Mutating a minibinder against sigma C

The target is RNA polymerase factor sigma C from Bacillaceae, or possibly one domain of it: MEERVKAALEEPLDVIDHKERHLENVMNQYGNSIVKLAYSYVKDFNKAEDISQEVFITYFNNLDSFRGESSVKTYLYRITINKCKDYLKSWNFRKVKISEMFGMMIADHTSTPEQTVIEKEHNIDLAEYVLALPLKYREVVFLFYYEELSLKEISSFLHTNLSTVKTRLTRGKELLRVHYTDGGRGND

The starting minibinder is: KSELEQLIDAVDGSPEAIELYMARNFGKLSDDRMKRLLKQVDKLHAIGDELDEILAEVIDEEEAAQ

A model of the two together, with the target as the first chain:
């Protein structure tokens, strides 16, 4: 108690300035990573940028309660994942997604839908295949390969036991191989 | 298939079947009915997640016994 009060009294105005400078440094260091992580969830760049802004605002507002027991990266990624999942569960997002599925079904009555699908499948690179994965596999694949996190870190970030993380990574890789082979006209 | 038969298939099937039913009938379903169907989708996903965890535990136990 007294040690913390003493430190606050020594630099009260400098504490505010240090917090703002710290936030700037964190945003410079993690801003692009947070946008990429959010994009892997929401697949919408404008929304990923909005979520990133919300993440840093949340981080700044909770600096006093952040005790440094986890890394800044871990804390920011947890905020990001939680906000993305909240968005994906929202009524507005889910209604729009169903509406888009309906629009795609209407477009299937044109004479070109099959040709367009075939061309997209042949030209889709690995990153697009990853984005097409169901979320529970997509997040594990992205965190492991693109963010280079350990399985234990992923288990902690997703609140998912280590065995399930391993299984989902294996299953996600399997799904990628199937889609890539089919899209590449595999000779197998 | 009729709309009723599509709904029966979706209820007996998977989260994807329910979402497909909702897409086929978009504009014909009230927001309230869509929210109720999405709640069932969420319950089915939670059951699948529980089964994923059970499967992973069984696999790990079998590997440790070897």
């Amino acid at each position: 108690m007294e040690e913390r009060v003493k430190a606050a009294l020594e630099e009260p105005l400098d504490v505010i300035d240090h917090k703002e400078r710290h936030l700037e440094n964190v945003m410079n260091q993690y801003g692009n990573s947070i946008v990429k992580l959010a994009y892997s969830y929401v697949k919408d760049f404008n929304k990923a940028e909005d979520i990133s802004q919300e993440v840093f605002i949340t981080y700044f507002n909770n600096l006093d309660s952040f005790r440094g027991e986890s890394s800044v990266k871990t804390y920011l990624y947890r905020i990001t994942i939680n906000k993305c999942k909240d968005y994906l569960k929202s009524w507005n997002f889910r209604k729009v997604k169903i509406s888009e599925m309906f629009g795609m079904m209407i477009a299937d009555h044109t004479s070109t839908p099959e040709q367009t699908v075939i061309e997209k499948e042949h030209n889709i690179d690995l990153a697009e295949y990853v984005l097409a994965l169901p979320l529970k596999y997509r997040e594990v694949v992205f965190l492991f390969y693109y963010e280079e996190l350990s399985l234990k870190e992923i288990s902690s970030f997703l609140h998912t036991n280590l065995s399930t993380v391993k299984t989902r990574l294996t299953r996600g890789k399997e799904l990628l191989r199937v889609h890539y082979t089919d899209g590449g006209r595999g000779n197998d | 298939k009729s709309e009723l038969e599509q709904l029966i298939d979706a209820v007996d099937g998977s989260p994807e079947a329910i979402e497909l039913y909702m897409a086929r009938n978009f504009g014909k379903l009230s927001d309230d009915r869509m929210k109720r169907l999405l709640k069932q989708v969420d319950k089915l996903h939670a059951i699948g997640d529980e089964l994923d965890e059970i499967l992973a535990e069984v696999i790990d136990e079998e590997e440790a016994a070897q």

Every structure and outcome here comes from computed predictions, and none from a measurement.

The binder's D60, on its second helix, makes a hydrogen bond to the target's S163. Could D to T at position 60 give the binder a tighter hold on the target? No, the predicted hold is far looser, and the starting design remains the current lead. The variant cannot be placed on the target with confidence, so its contacts are unknown. Threonine can form hydrogen bonds too, but it is uncharged and branches near the backbone, which may make it a poor substitute for a carboxylate here.

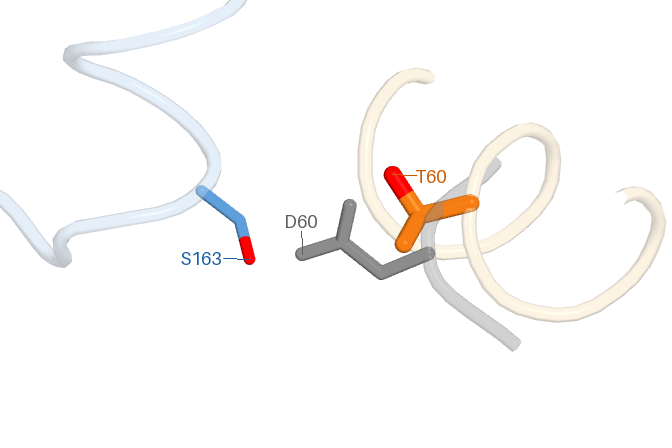
D to T at position 60 beside the target's S163, overlaid on the earlier pose, with the old side chain gray, the new one orange and target residues blue. In every panel, a dashed line is a polar contact in that particular model; the text counts only contacts that most of the models share.

The binder's A10, on the first helix, has no lasting contact with the target, while A56 rests against the target's S163 and T164. Should we expect A to S at position 10 and A to G at position 56 to boost binding? Yes, a boost is predicted, and this variant becomes the current lead. S10 still makes no steady contact, but the backbone of G56 hydrogen bonds to the target's T167, and the binder's E53 gains a hydrogen bond to the target's N161. Removing a methyl group may let the helix approach more closely, although neither mutation is tested alone.

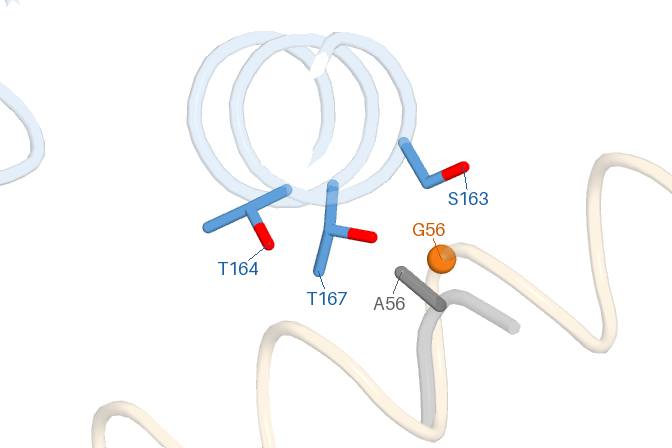
A to G at position 56, with the target's S163, T164 and T167.

The binder's D31 lies against the target's W91 and forms a salt bridge with K95, and its D52 pairs with the target's K136 and R168. Is the variant with D to Q at position 31 and D to W at position 52 predicted to strengthen or weaken binding? It is predicted to weaken it greatly, so both mutations are dropped. No reliable complex emerges. Each change takes a negative charge from positive partners, and tryptophan adds considerable bulk, so either could be responsible.

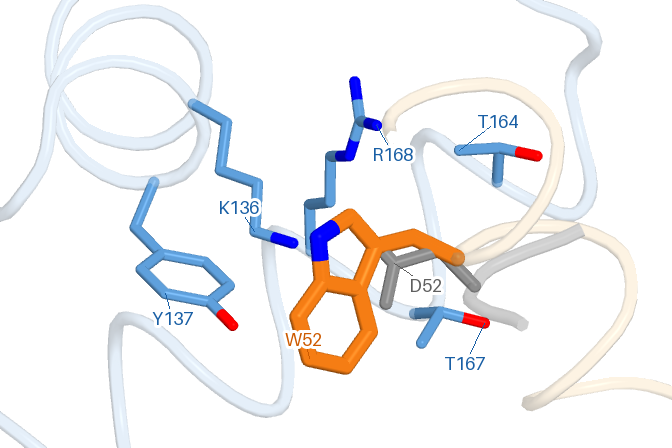
D to W at position 52, overlaid on the earlier pose among the target's K136, Y137, T164, T167 and R168.

Neither Q6 nor H45 of the binder touches the target consistently. Could Q to R at position 6 and H to D at position 45 give a tighter hold? No, the computed hold is much looser, and the current lead stays. The variant finds no convincing position on the target, a result the old contacts do not explain.

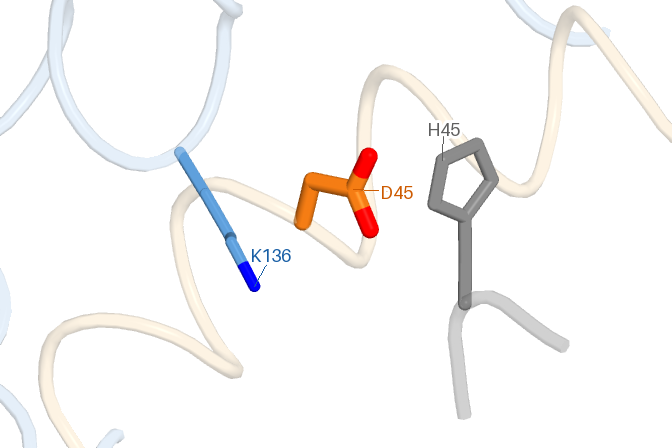
H to D at position 45, overlaid on the earlier pose near the target's K136.

In the current lead, E57 only grazes the target's S163, while D60 hydrogen bonds to that serine and forms a salt bridge with the target's K166. Should we expect E to D at position 57 and D to G at position 60 to boost binding? No, expect a steep decline, and neither mutation is kept. The modelled placement is too uncertain to show contacts. Losing the carboxylate at 60 would fit the earlier threonine result, but both new residues also favor a helix less than those they replace.

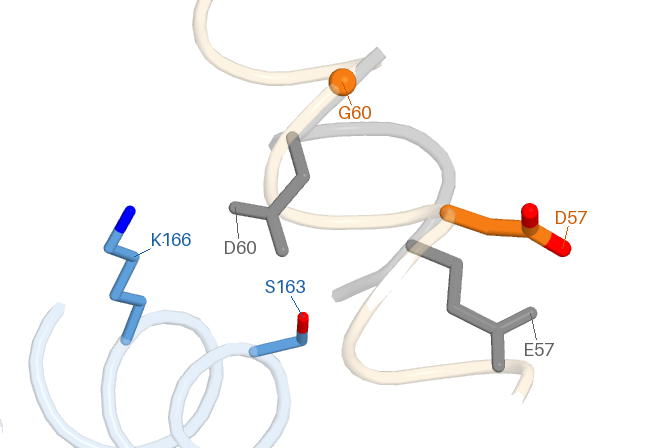
D to G at position 60 and E to D at position 57, overlaid on the earlier pose with the target's S163 and K166.

The binder's K39 sits on the second helix without a steady partner on the target. Is K to A at position 39 predicted to strengthen or weaken binding? It is predicted to strengthen it greatly, and the variant takes over as the current lead. A39 has no steady partner either, but contacts shift elsewhere. The binder's D9 and D12 gain salt bridges to the target's R171 and K136 respectively, and its L55 settles against the target's T167, while its E53 loses the hydrogen bond to N161. Alanine may stabilize the helix, and shedding a positive charge may suit a site rich in lysine and arginine. Either way, the effect appears indirect.

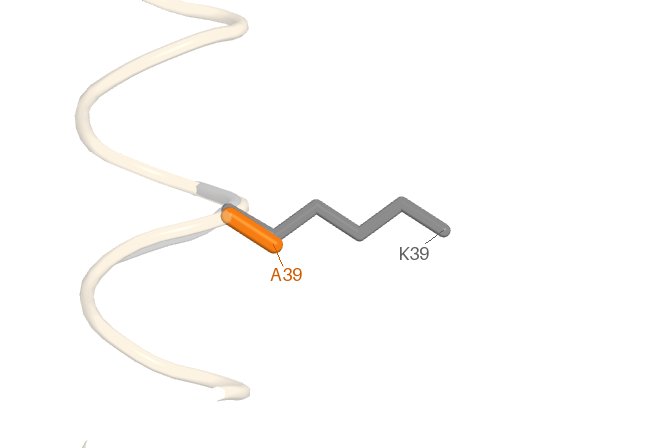
K to A at position 39, with no target residue near enough to draw.

The binder's E61, late in the second helix, also lacks a lasting target contact. Could E to A at position 61 tighten the hold? No, a far looser hold is predicted, so E61 stays. A61 makes no steady contact. The backbone of the binder's G56 gains a hydrogen bond to the target's S163, but the recently acquired contacts of D9, D12 and L55 disappear. This alanine removes a negative charge where the previous one removed a positive charge, which suggests that attraction at a distance matters.

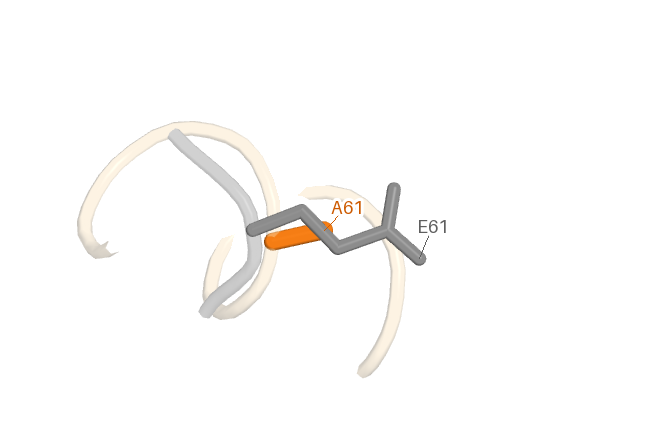
E to A at position 61, with no target residue within drawing range.

The binder's D52 pairs with the target's K136 and R168, and its D60 now only brushes the target's S163. Should we expect D to I at position 52 and D to A at position 60 to boost binding? No, a large decline is predicted, and the current lead is unchanged. I52 leans on the target's T167 in place of its former partners, and A60 still just brushes S163. The binder's D9 and D12 lose their salt bridges, as does its E19 with the target's K97. Nonpolar contact seems a poor trade for charge pairing here, though the two mutations cannot be separated.

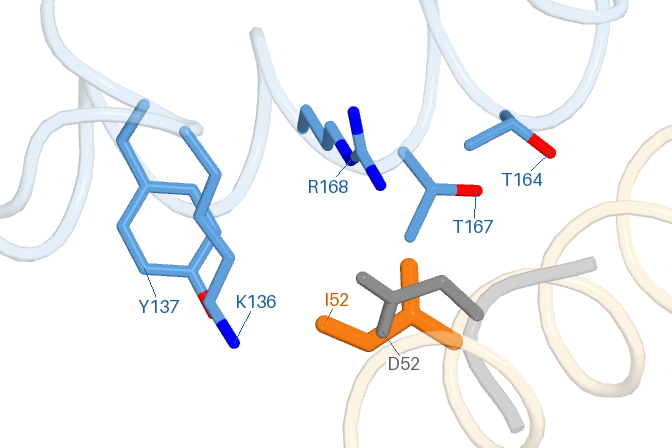
D to I at position 52, with the target's K136, Y137, T164, T167 and R168.

The binder's E5 makes slight contact with the target's R171, and its D42 forms a salt bridge with the target's R94. Is the variant with E to Q at position 5 and D to R at position 42 predicted to strengthen or weaken binding? It is predicted to weaken it sharply and is set aside. Q5 lies against R171, R42 has no steady contact, and R94 now pairs with the binder's E19. Reversing a charge next to an arginine is a plausible cause, as is the overall loss of negative charge.

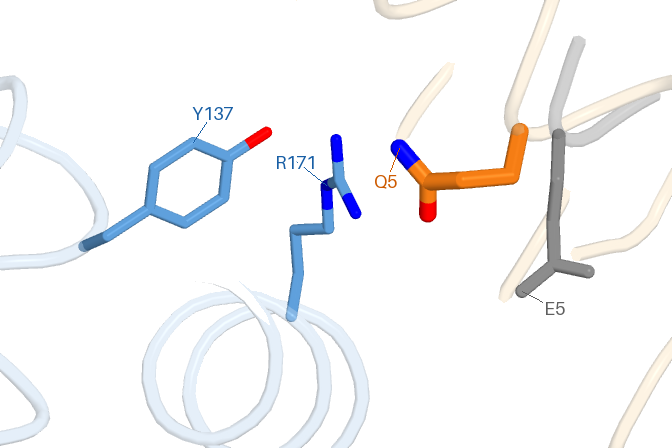
E to Q at position 5, with the target's Y137 and R171.

On the binder's first helix, M22 sits against the target's I98. Could M to W at position 22 give a tighter hold? No, the modelled hold is looser, and methionine is retained. Tryptophan reaches the target's W91 and K95 as well as I98, but the binder's D31 loses its salt bridge to K95 and its M34 loses contact with I98. The large ring apparently gains its contacts at its neighbors' expense.

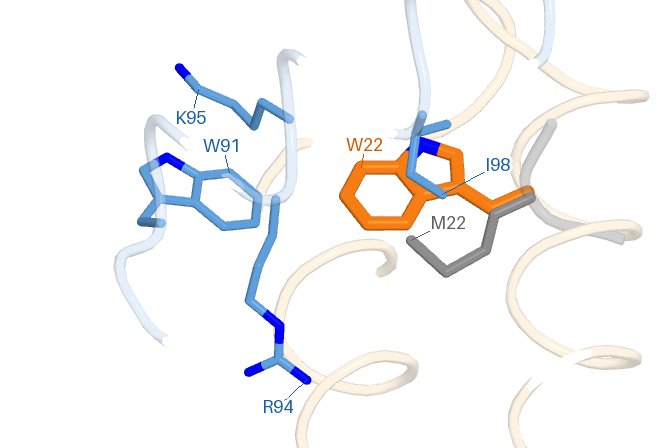
M to W at position 22, with the target's W91, R94, K95 and I98.

The binder's E19 pairs with the target's K97 and touches I98, its D31 meets the target's W91 and K95, and its E53 skims the target's N161 and T164. Should we expect a boost from E to M at position 19, D to S at position 31 and E to R at position 53? No, expect a decline, and none is carried forward. M19 rests against the target's K97, I98 and M101, S31 keeps W91, and R53 skims the same residues as before. The salt bridges to K97 and K95 are gone, and the extra packing probably cannot offset the shift toward positive charge.

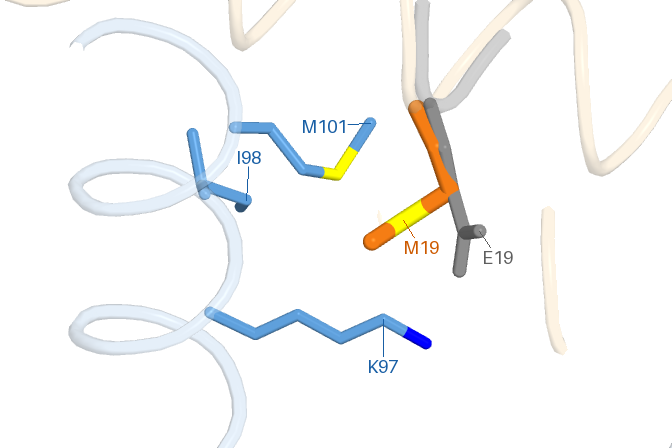
E to M at position 19, with the target's K97, I98 and M101.

The binder's L20 lightly touches the target's M101 and M105, much as its D60 does S163. Is the variant with L to I at position 20 and D to T at position 60 predicted to strengthen or weaken binding? It is predicted to weaken it greatly, leaving the current lead in place. There is no trustworthy arrangement to inspect. The threonine mutation alone did similar harm in the starting design, so it is the likelier culprit, and the effect of isoleucine remains unknown.

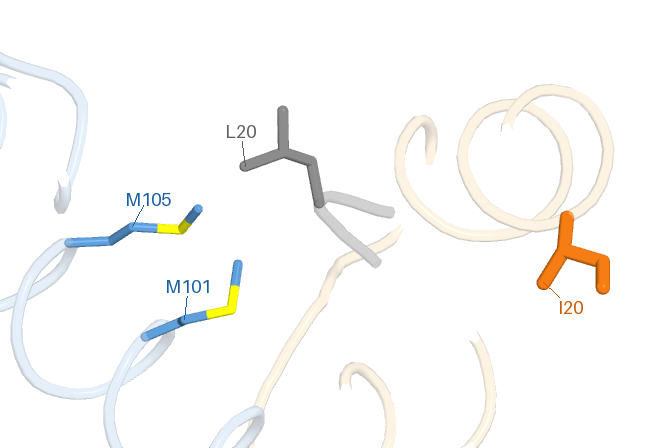
L to I at position 20, overlaid on the earlier pose with the target's M101 and M105.

The binder's A23 nestles against the target's M101, and its D52 bridges the target's K136 and R168. Could A to L at position 23 and D to N at position 52 tighten the hold? No, the predicted hold is much looser, and both are discarded. The binder's placement becomes uncertain. Asparagine keeps roughly the shape of aspartate without its charge, which points again to a need for an acid at 52, but leucine may also crowd a space suited to alanine.

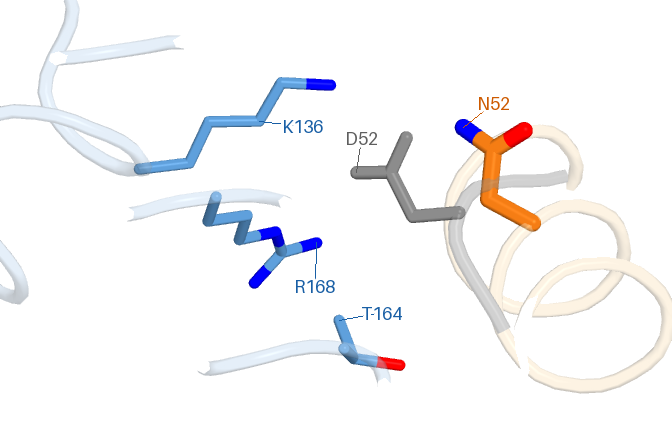
D to N at position 52, overlaid on the earlier pose with the target's K136, T164 and R168.

The binder's E5 just reaches the target's R171, and its D49 forms a salt bridge with the target's R168. Should we expect E to Y at position 5 and D to T at position 49 to boost binding? No, the computed decline is large, and the current lead stands. No dependable complex is modelled. Both mutations remove an acid near an arginine, so lost attraction at either site could account for it.

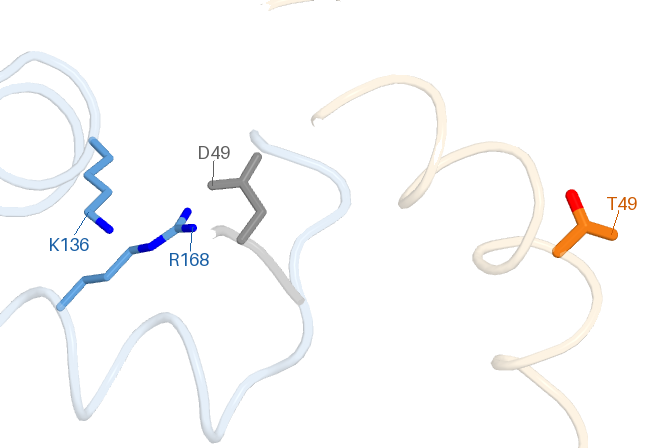
D to T at position 49, overlaid on the earlier pose with the target's K136 and R168.

The binder's P15 and R33 have no steady target contacts, and its V41 grazes the target's R94. Is the variant with P to A at position 15, R to Q at position 33 and V to I at position 41 predicted to strengthen or weaken binding? It is predicted to strengthen it and becomes the current lead. The new residues touch the target no more than the old ones did, but the binder's E5 now lies against the target's R171 and shares a backbone hydrogen bond with it. Replacing proline may alter the first helix favorably, losing arginine reduces positive charge, and isoleucine may improve internal packing. No single mutation can be credited.

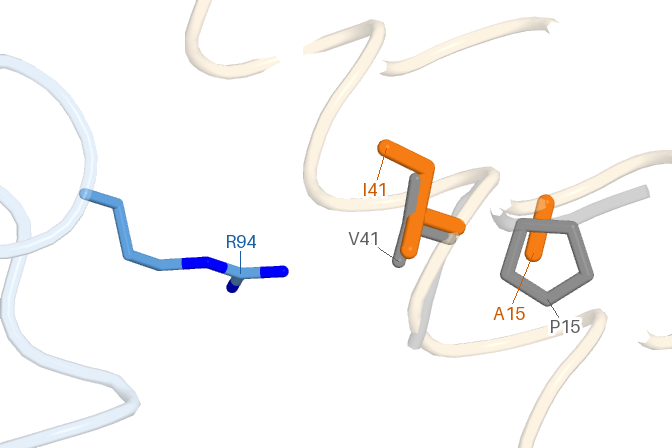
V to I at position 41 and P to A at position 15, with the target's R94.

This variant is the best overall, with predicted binding far stronger than at the start and a confidently modelled interface. It carries A to S at position 10, P to A at 15, R to Q at 33, K to A at 39, V to I at 41 and A to G at 56.

Its sequence is: KSELEQLIDSVDGSAEAIELYMARNFGKLSDDQMKRLLAQIDKLHAIGDELDEILGEVIDEEEAAQ

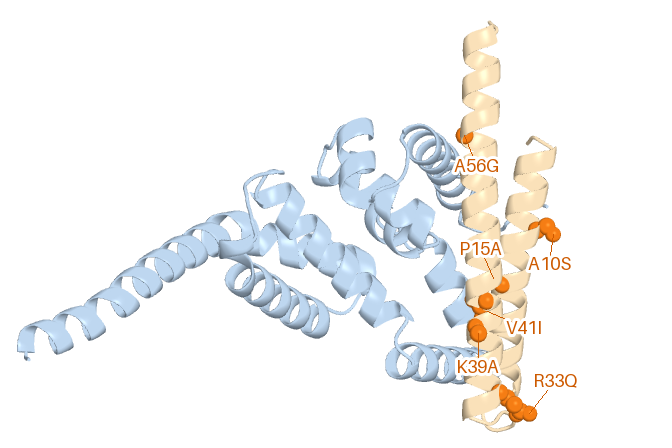
The whole final complex, with the target pale blue, the binder pale orange and side chains that differ from the start as orange spheres.

So what does this target want from a binder? The predictions favor acidic side chains facing its lysines and arginines. Naming the binder's residue first, E5 and D9 pair with R171, D12 with K136, E19 with K97, D31 with K95, D42 with R94, D49 with R168, D52 with K136 and R168, and D60 with K166. Every variant that replaces D52 or D60 fares far worse, although only D60 is changed on its own.

The favored design also keeps a mostly nonpolar patch, where the binder's M22, A23, R24, F26, M34, K35 and L38 cover the target helix bearing W91, I98, M101, F102 and M105. Methionine suits position 22 better than tryptophan, and glycine is accommodated at 56. Away from direct contact, the predictions prefer alanine to lysine at 39 and glutamate to alanine at 61. They argue against removing acids, adding positive charge, or seeking extra packing at the cost of an existing salt bridge.